# Designing a minibinder against a bacterial pyridoxamine 5'-phosphate oxidase domain protein

The target was a bacterial pyridoxamine 5'-phosphate oxidase N-terminal domain-containing protein.

Target sequence: MNQDPTRPRPGTTSDAPRGPLSAEEQRVFFKRPLLARLATVAPDGAPYVAPLWYEWDEHDGSFWFVIRERARFMPHILREPRVCVSIASETPPYVRATVMGRAEIVDQPGQSDAWRPIAERMARAYVGERGPGYIDGTAHLPRWLVRVVPLAITTWRGGGWARRYTAGP

Starting minibinder sequence: MKLTEEELANYTFDEALKVAGKDEEALKQARDGALPPPEADLGPEDEEEIYKWLDKQIEEFKK

All structures and binding effects described here were predicted by computation, not measured in a laboratory.

## The binder's second helix and central loop

Trial 1 introduced D14Y into the binder's second helix, and the modelled interaction got weaker. Neither this variant nor the starting sequence had a reliable placement on the target, so contacts could not explain the difference. The starting sequence remained the working design.

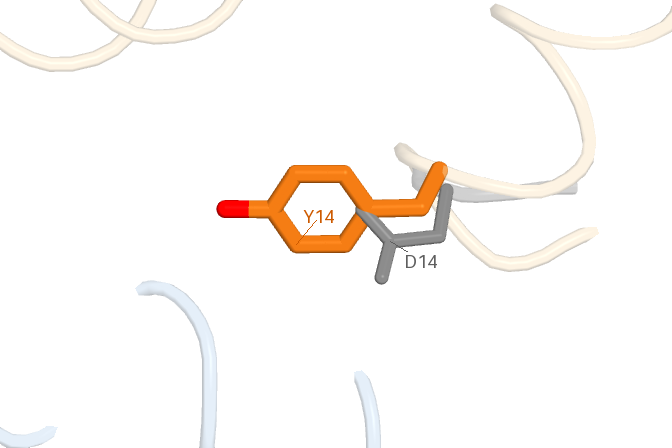
D14Y, with the old binder laid onto the new pose and no target residue near enough to draw; close-ups show old side chains in gray, new ones in orange and target residues in blue. The close-ups each come from a single predicted structure, whose polar contacts are dashed; the discussion ignores those that don't recur across predictions.

In trial 2, E39Y in the central loop left predicted binding essentially unchanged. The tyrosine found no consistent partner on the target, and the mutation was set aside.

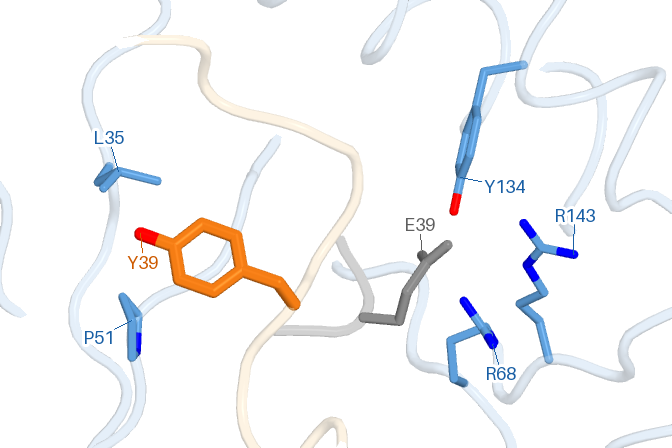
E39Y with target L35, P51, R68, Y134 and R143.

Trial 3 combined P36I and A40G in the same loop and was predicted to improve binding. I36 made no lasting contact, while G40 lightly brushed target P51, L52, A71 and F73. Replacing a proline and introducing a glycine can both free the backbone, which may have let the loop settle against the target. Their separate contributions were unknown, and both entered the working design.

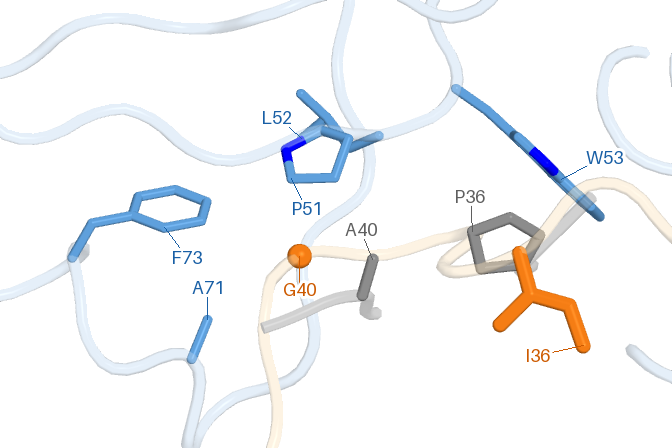
A40G and P36I with target P51, L52, W53, A71 and F73.

## The binder's helices and the surfaces at target T91 and R130

With E5N in the first helix and A16L in the second, trial 4 gave a stronger modelled interaction. Neither position had held a steady contact before; afterwards N5 grazed target T91 and L16 still had no partner. Binder E6 and N10, however, gained hydrogen bonds to T91, suggesting an indirect benefit through the position of the first helix. Both mutations were carried forward.

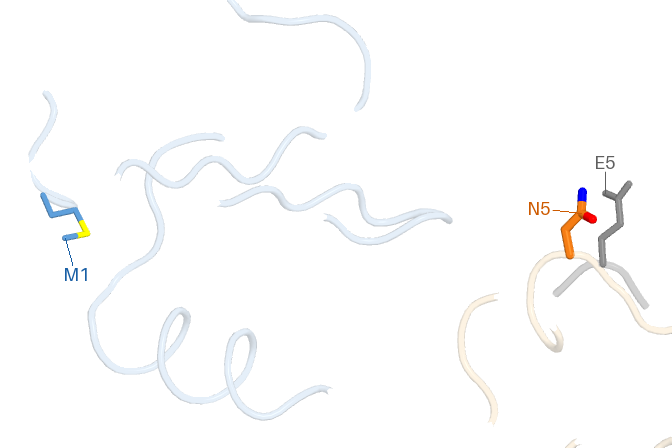
E5N with target M1.

Trial 5 made the mutation W53L in the binder's fourth helix, which was predicted to impair binding severely. The tryptophan had rested against target V127, R130, G133 and Y134, and with leucine the binder could no longer be placed reliably. A broad indole ring can lie across the surface that a glycine leaves open while reaching the side chains around it. Leucine was probably too small to do the same, and W53 stayed.

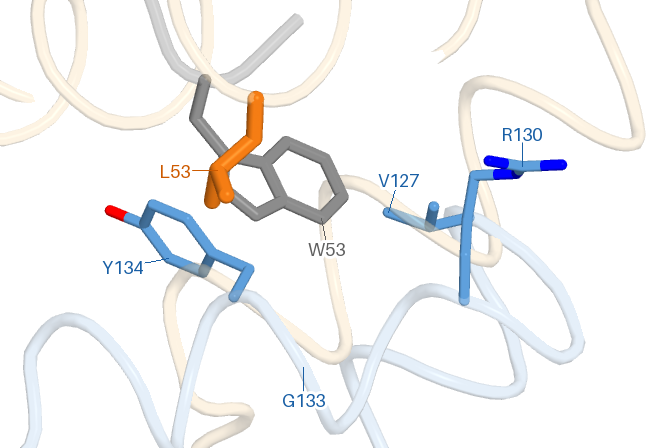
W53L, with the variant laid onto the earlier design's pose, beside target V127, R130, G133 and Y134.

In trial 6, E6D and D14N together made the modelled interaction much weaker. Binder E6 had hydrogen-bonded to target T91. D14 had formed a salt bridge with target R130, hydrogen bonds to the backbone of E129 and R130, and a backbone-to-backbone bond with V127. The variant had no dependable binding position and was discarded. Asparagine resembles aspartate in shape but lacks its charge, making loss of the salt bridge a plausible cause, although shortening residue 6 could also have contributed.

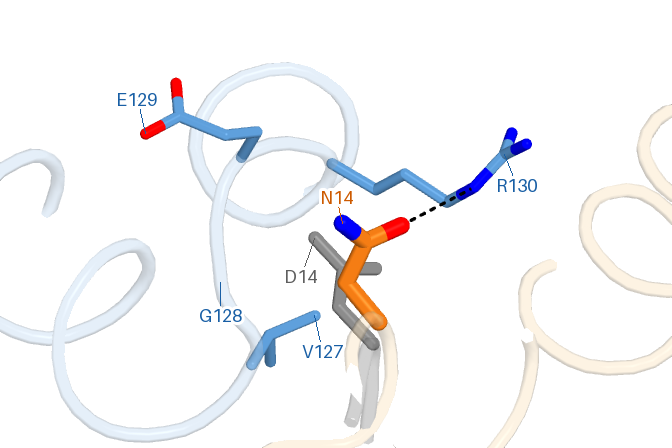
D14N with target V127, G128, E129 and R130.

Trial 7 paired T12V, in the loop before the second helix, with F61I in the fourth helix, and predicted binding fell sharply. T12 had nestled against target Y126 and V127, whereas F61 had only skimmed R130. Valine removes threonine's hydroxyl, which often stabilizes the start of a helix, and isoleucine removes an aromatic ring. Either change might explain why the complex became uncertain, and neither was kept.

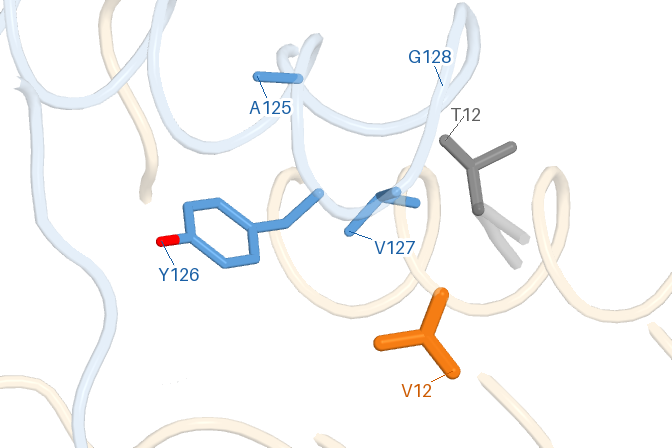
T12V, with the variant laid onto the earlier design's pose, beside target A125, Y126, V127 and G128.

Trial 8 tested W53M in the binder, and the modelled interaction became far weaker. The tryptophan's contacts with target V127, R130, G133 and Y134 again gave way to an unreliable pose. Since flexible methionine fared like branched leucine, hydrophobicity alone seemed insufficient here, and the tryptophan was retained.

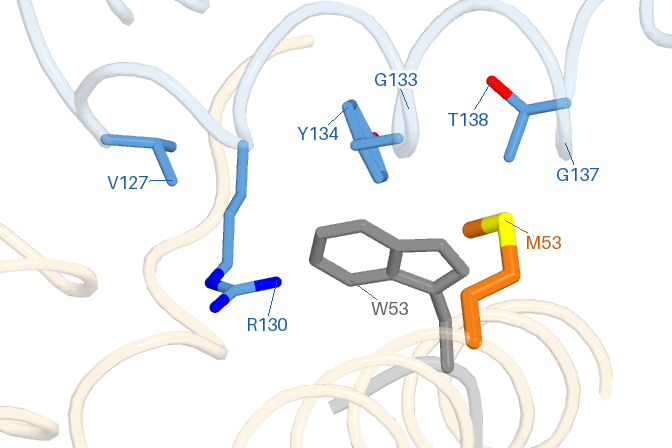
W53M with target V127, R130, G133, Y134, G137 and T138.

E6V and I50N, combined in trial 9, had little net effect on predicted binding. V6 lost the hydrogen bond to target T91 and barely reached it. In the fourth helix, N50 preserved the isoleucine's contact with target Y134 and added a hydrogen bond to it. The central loop also shifted, with binder P38 losing its backbone bond to target W53. Gains and losses may have cancelled, and the working design stood.

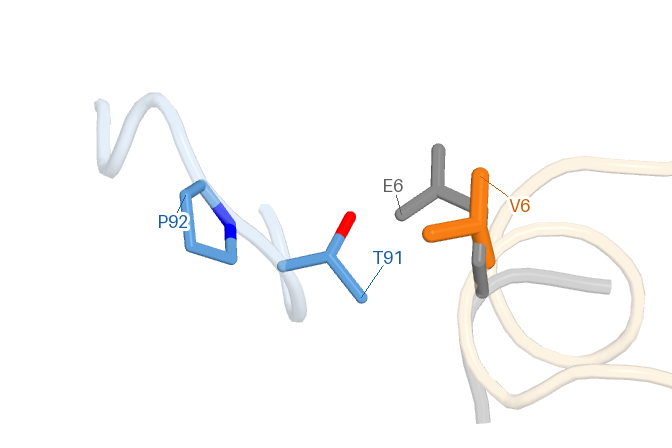
E6V with target T91 and P92.

Trial 10 made E6R alone, and the modelled interaction stayed about the same. Arginine gave up the hydrogen bond and only brushed target T91 and P92. Tolerance of a charge reversal suggested that E6 contributed little, pointing toward D14N as the likelier cause in trial 6 without proving it. The mutation was not adopted.

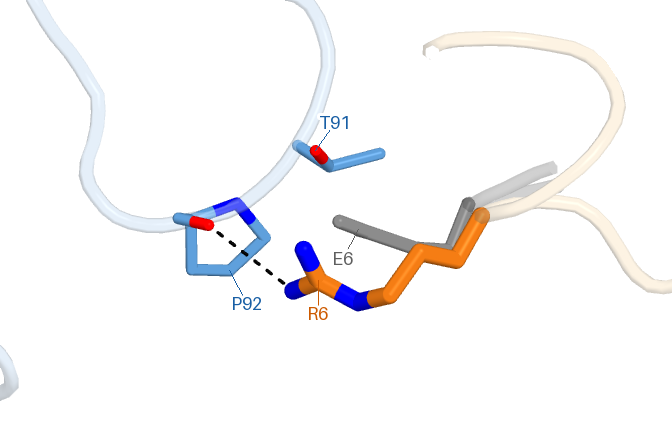
E6R with target T91 and P92.

## The loop beside target W53 and the helix beside V127

Trial 11 placed L35K in the binder's central loop and strengthened the modelled interaction. The leucine had made no steady contact, but the lysine lay against the target's own L35 and formed a backbone hydrogen bond with target W53. Binder I36 and P37 gained contacts with target V127 and W53, respectively, although P38 left Y134 and E39 lost a salt bridge to R68. Lysine's long hydrocarbon stem can pack while its charged tip stays in water, which may have suited this site. K35 joined the working design.

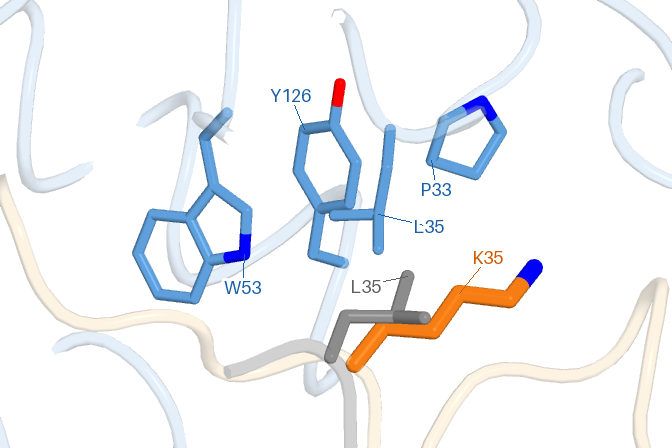
L35K with target P33, L35, W53 and Y126.

In trial 12, F13Y in the second helix and I36S in the central loop were predicted to impair binding. Y13 kept the phenylalanine's backbone bond and packing with target V127 and added a backbone bond to Y126, but lost contact with R130. I36 had leaned on target W53 and V127, whereas the small, polar serine merely grazed target L35. Reduced nonpolar contact at either position could have been responsible, and both mutations were dropped.

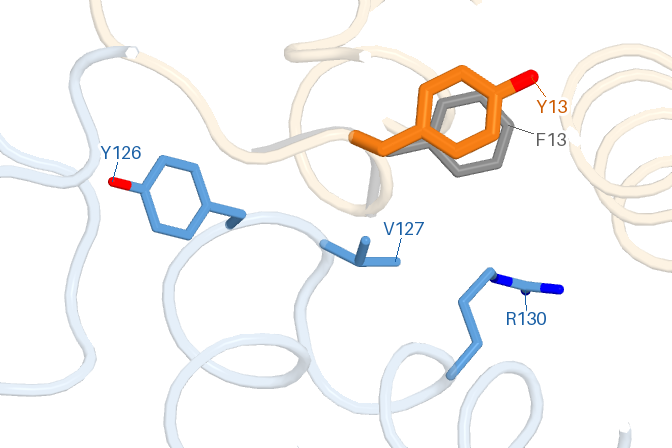
F13Y with target Y126, V127 and R130.

Trial 13 combined D14E with E24D in the third helix, and predicted binding improved. Residue 24 had no consistent target contact in either form. E14 retained the salt bridge to target R130 and the hydrogen bonds to the backbone of V127, E129 and R130, but it no longer sat close to the like charge of E129. The longer side chain may thus have preserved the attraction while easing a repulsion. Elsewhere, binder F13 gained a backbone bond to target Y126 and P38 returned to Y134, while a few contacts lapsed, including that of I36 with target W53. Both mutations were kept, though neither was tested alone.

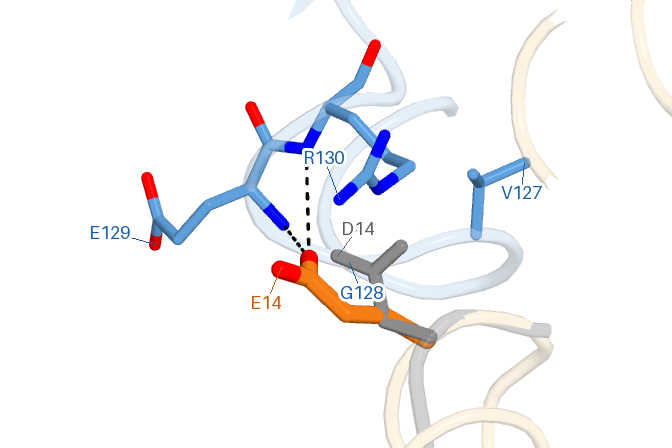
D14E with target V127, G128, E129 and R130.

## The flanks of the interface, near target R68 and R130

A9Q in the first helix and E39A in the central loop made up trial 14, which greatly weakened the modelled interaction. Where alanine had scarcely reached the target, Q9 packed against L34, S89 and E90 and hydrogen-bonded to T91 and the E90 backbone. Binder E39, however, had lain along target V66, I67 and R68, with a backbone bond to R68 and a salt bridge to R143. A39 kept none of this, and neighboring P38 lost its hold on target W53 and Y134. The loop's losses probably outweighed the new contacts, and the pair was rejected.

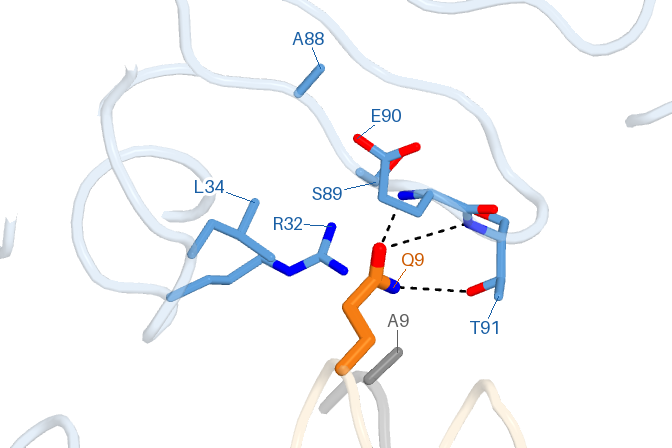
A9Q with target R32, L34, A88, S89, E90 and T91.

Trial 15 introduced E14P alone and was predicted to impair binding heavily. The salt bridge to target R130 and the bonds to the backbone of V127, E129 and R130 disappeared, leaving the proline resting on G128. Binder T12 and F13 also lost contacts with target Y126. Proline has neither a charge nor a backbone NH to donate, so it probably disrupted both kinds of pairing at once. E14 remained.

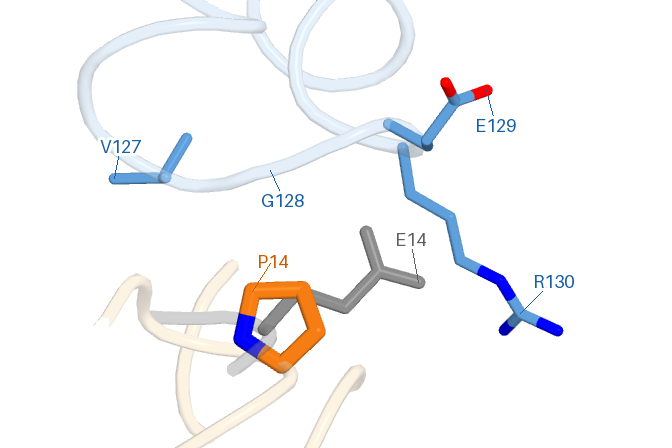
E14P with target V127, G128, E129 and R130.

In trial 16, the reversion K35L together with D41G produced a far weaker modelled interaction. In the working design, K35 had contacted target P33, L35 and Y126 and made its backbone bond with W53; leucine held none of these. Further along the loop, D41 had hydrogen-bonded to target Y48 and packed against A50, whereas glycine only skimmed A71, R72 and F73. Binder E39 also lost its backbone bond to target R68. The loop appeared to have loosened at both ends, though the cost could not be divided between the mutations, and neither was retained.

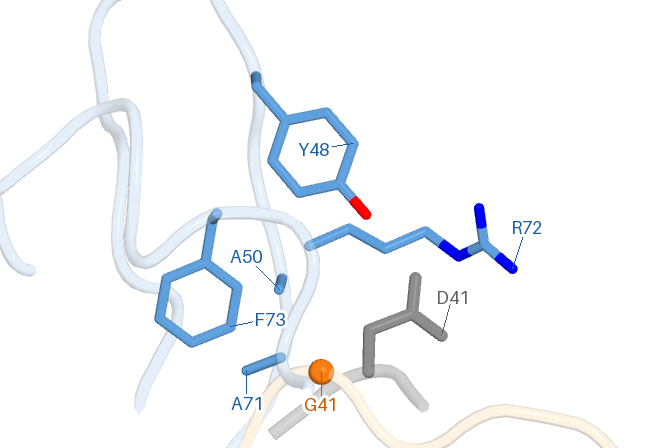
D41G with target Y48, A50, A71, R72 and F73.

Trial 17 combined Y11Q, in the loop after the first helix, with E39W, and the modelled interaction got weaker. Residue 11 had no steady partner before or after. Despite its size, W39 replaced none of the glutamate's contacts with target V66, I67, R68 and R143, so the site appeared to favor a slender acid over a bulky ring. The neutral result of E39Y in trial 2 was compatible with this, since that parent had no reliable interface to lose. The working design was unchanged.

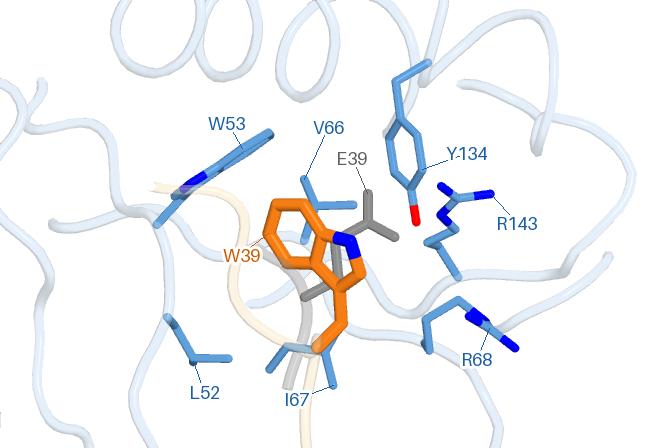
E39W with target L52, W53, V66, I67, R68, Y134 and R143.

## The resulting interface

The best design came from trial 13 and carried E5N, D14E, A16L, E24D, L35K, P36I and A40G. It was predicted to bind far better than the starting sequence, with a confidently modelled interface.

Final sequence: MKLTNEELANYTFEELLKVAGKDDEALKQARDGAKIPPEGDLGPEDEEEIYKWLDKQIEEFKK

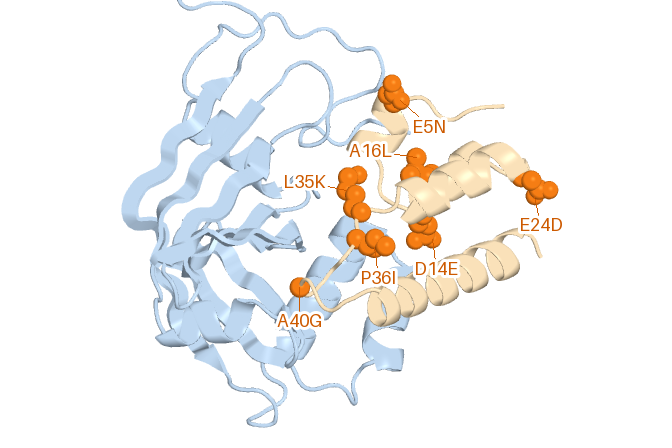
The final complex, with the target in pale blue, the binder in pale orange and side chains that differ from the start as orange spheres.

The predictions favored a binder that gripped the target segment from Y126 to Y134. Binder position 53 called for a large aromatic ring, with tryptophan covering target V127, R130, G133 and Y134. Position 14 favored an acid, apparently glutamate, able to pair with target R130 and bond to the nearby backbone. Binder T12 and F13 supported this patch at target Y126 and V127, as did I50 at Y134 and Q57 at R130.

In the central loop, the predictions favored lysine over leucine at binder position 35, with P37 and P38 lying against target P51 and W53. Acidic side chains suited the neighboring surface: binder E39 paired with target R143, D41 hydrogen-bonded to Y48, and D46 and E49 formed salt bridges with R68. Support for E39 and D41 came from paired mutations, while D46 and E49 were never varied.

Binder position 6 tolerated quite different side chains, and extra contacts near target T91 did not compensate for a detached loop. The clearest changes to avoid were an aliphatic replacement for binder W53 and proline at position 14. With less certainty, the predictions also argued against removing the charge at 14, 39 or 41, or shrinking I36 to serine.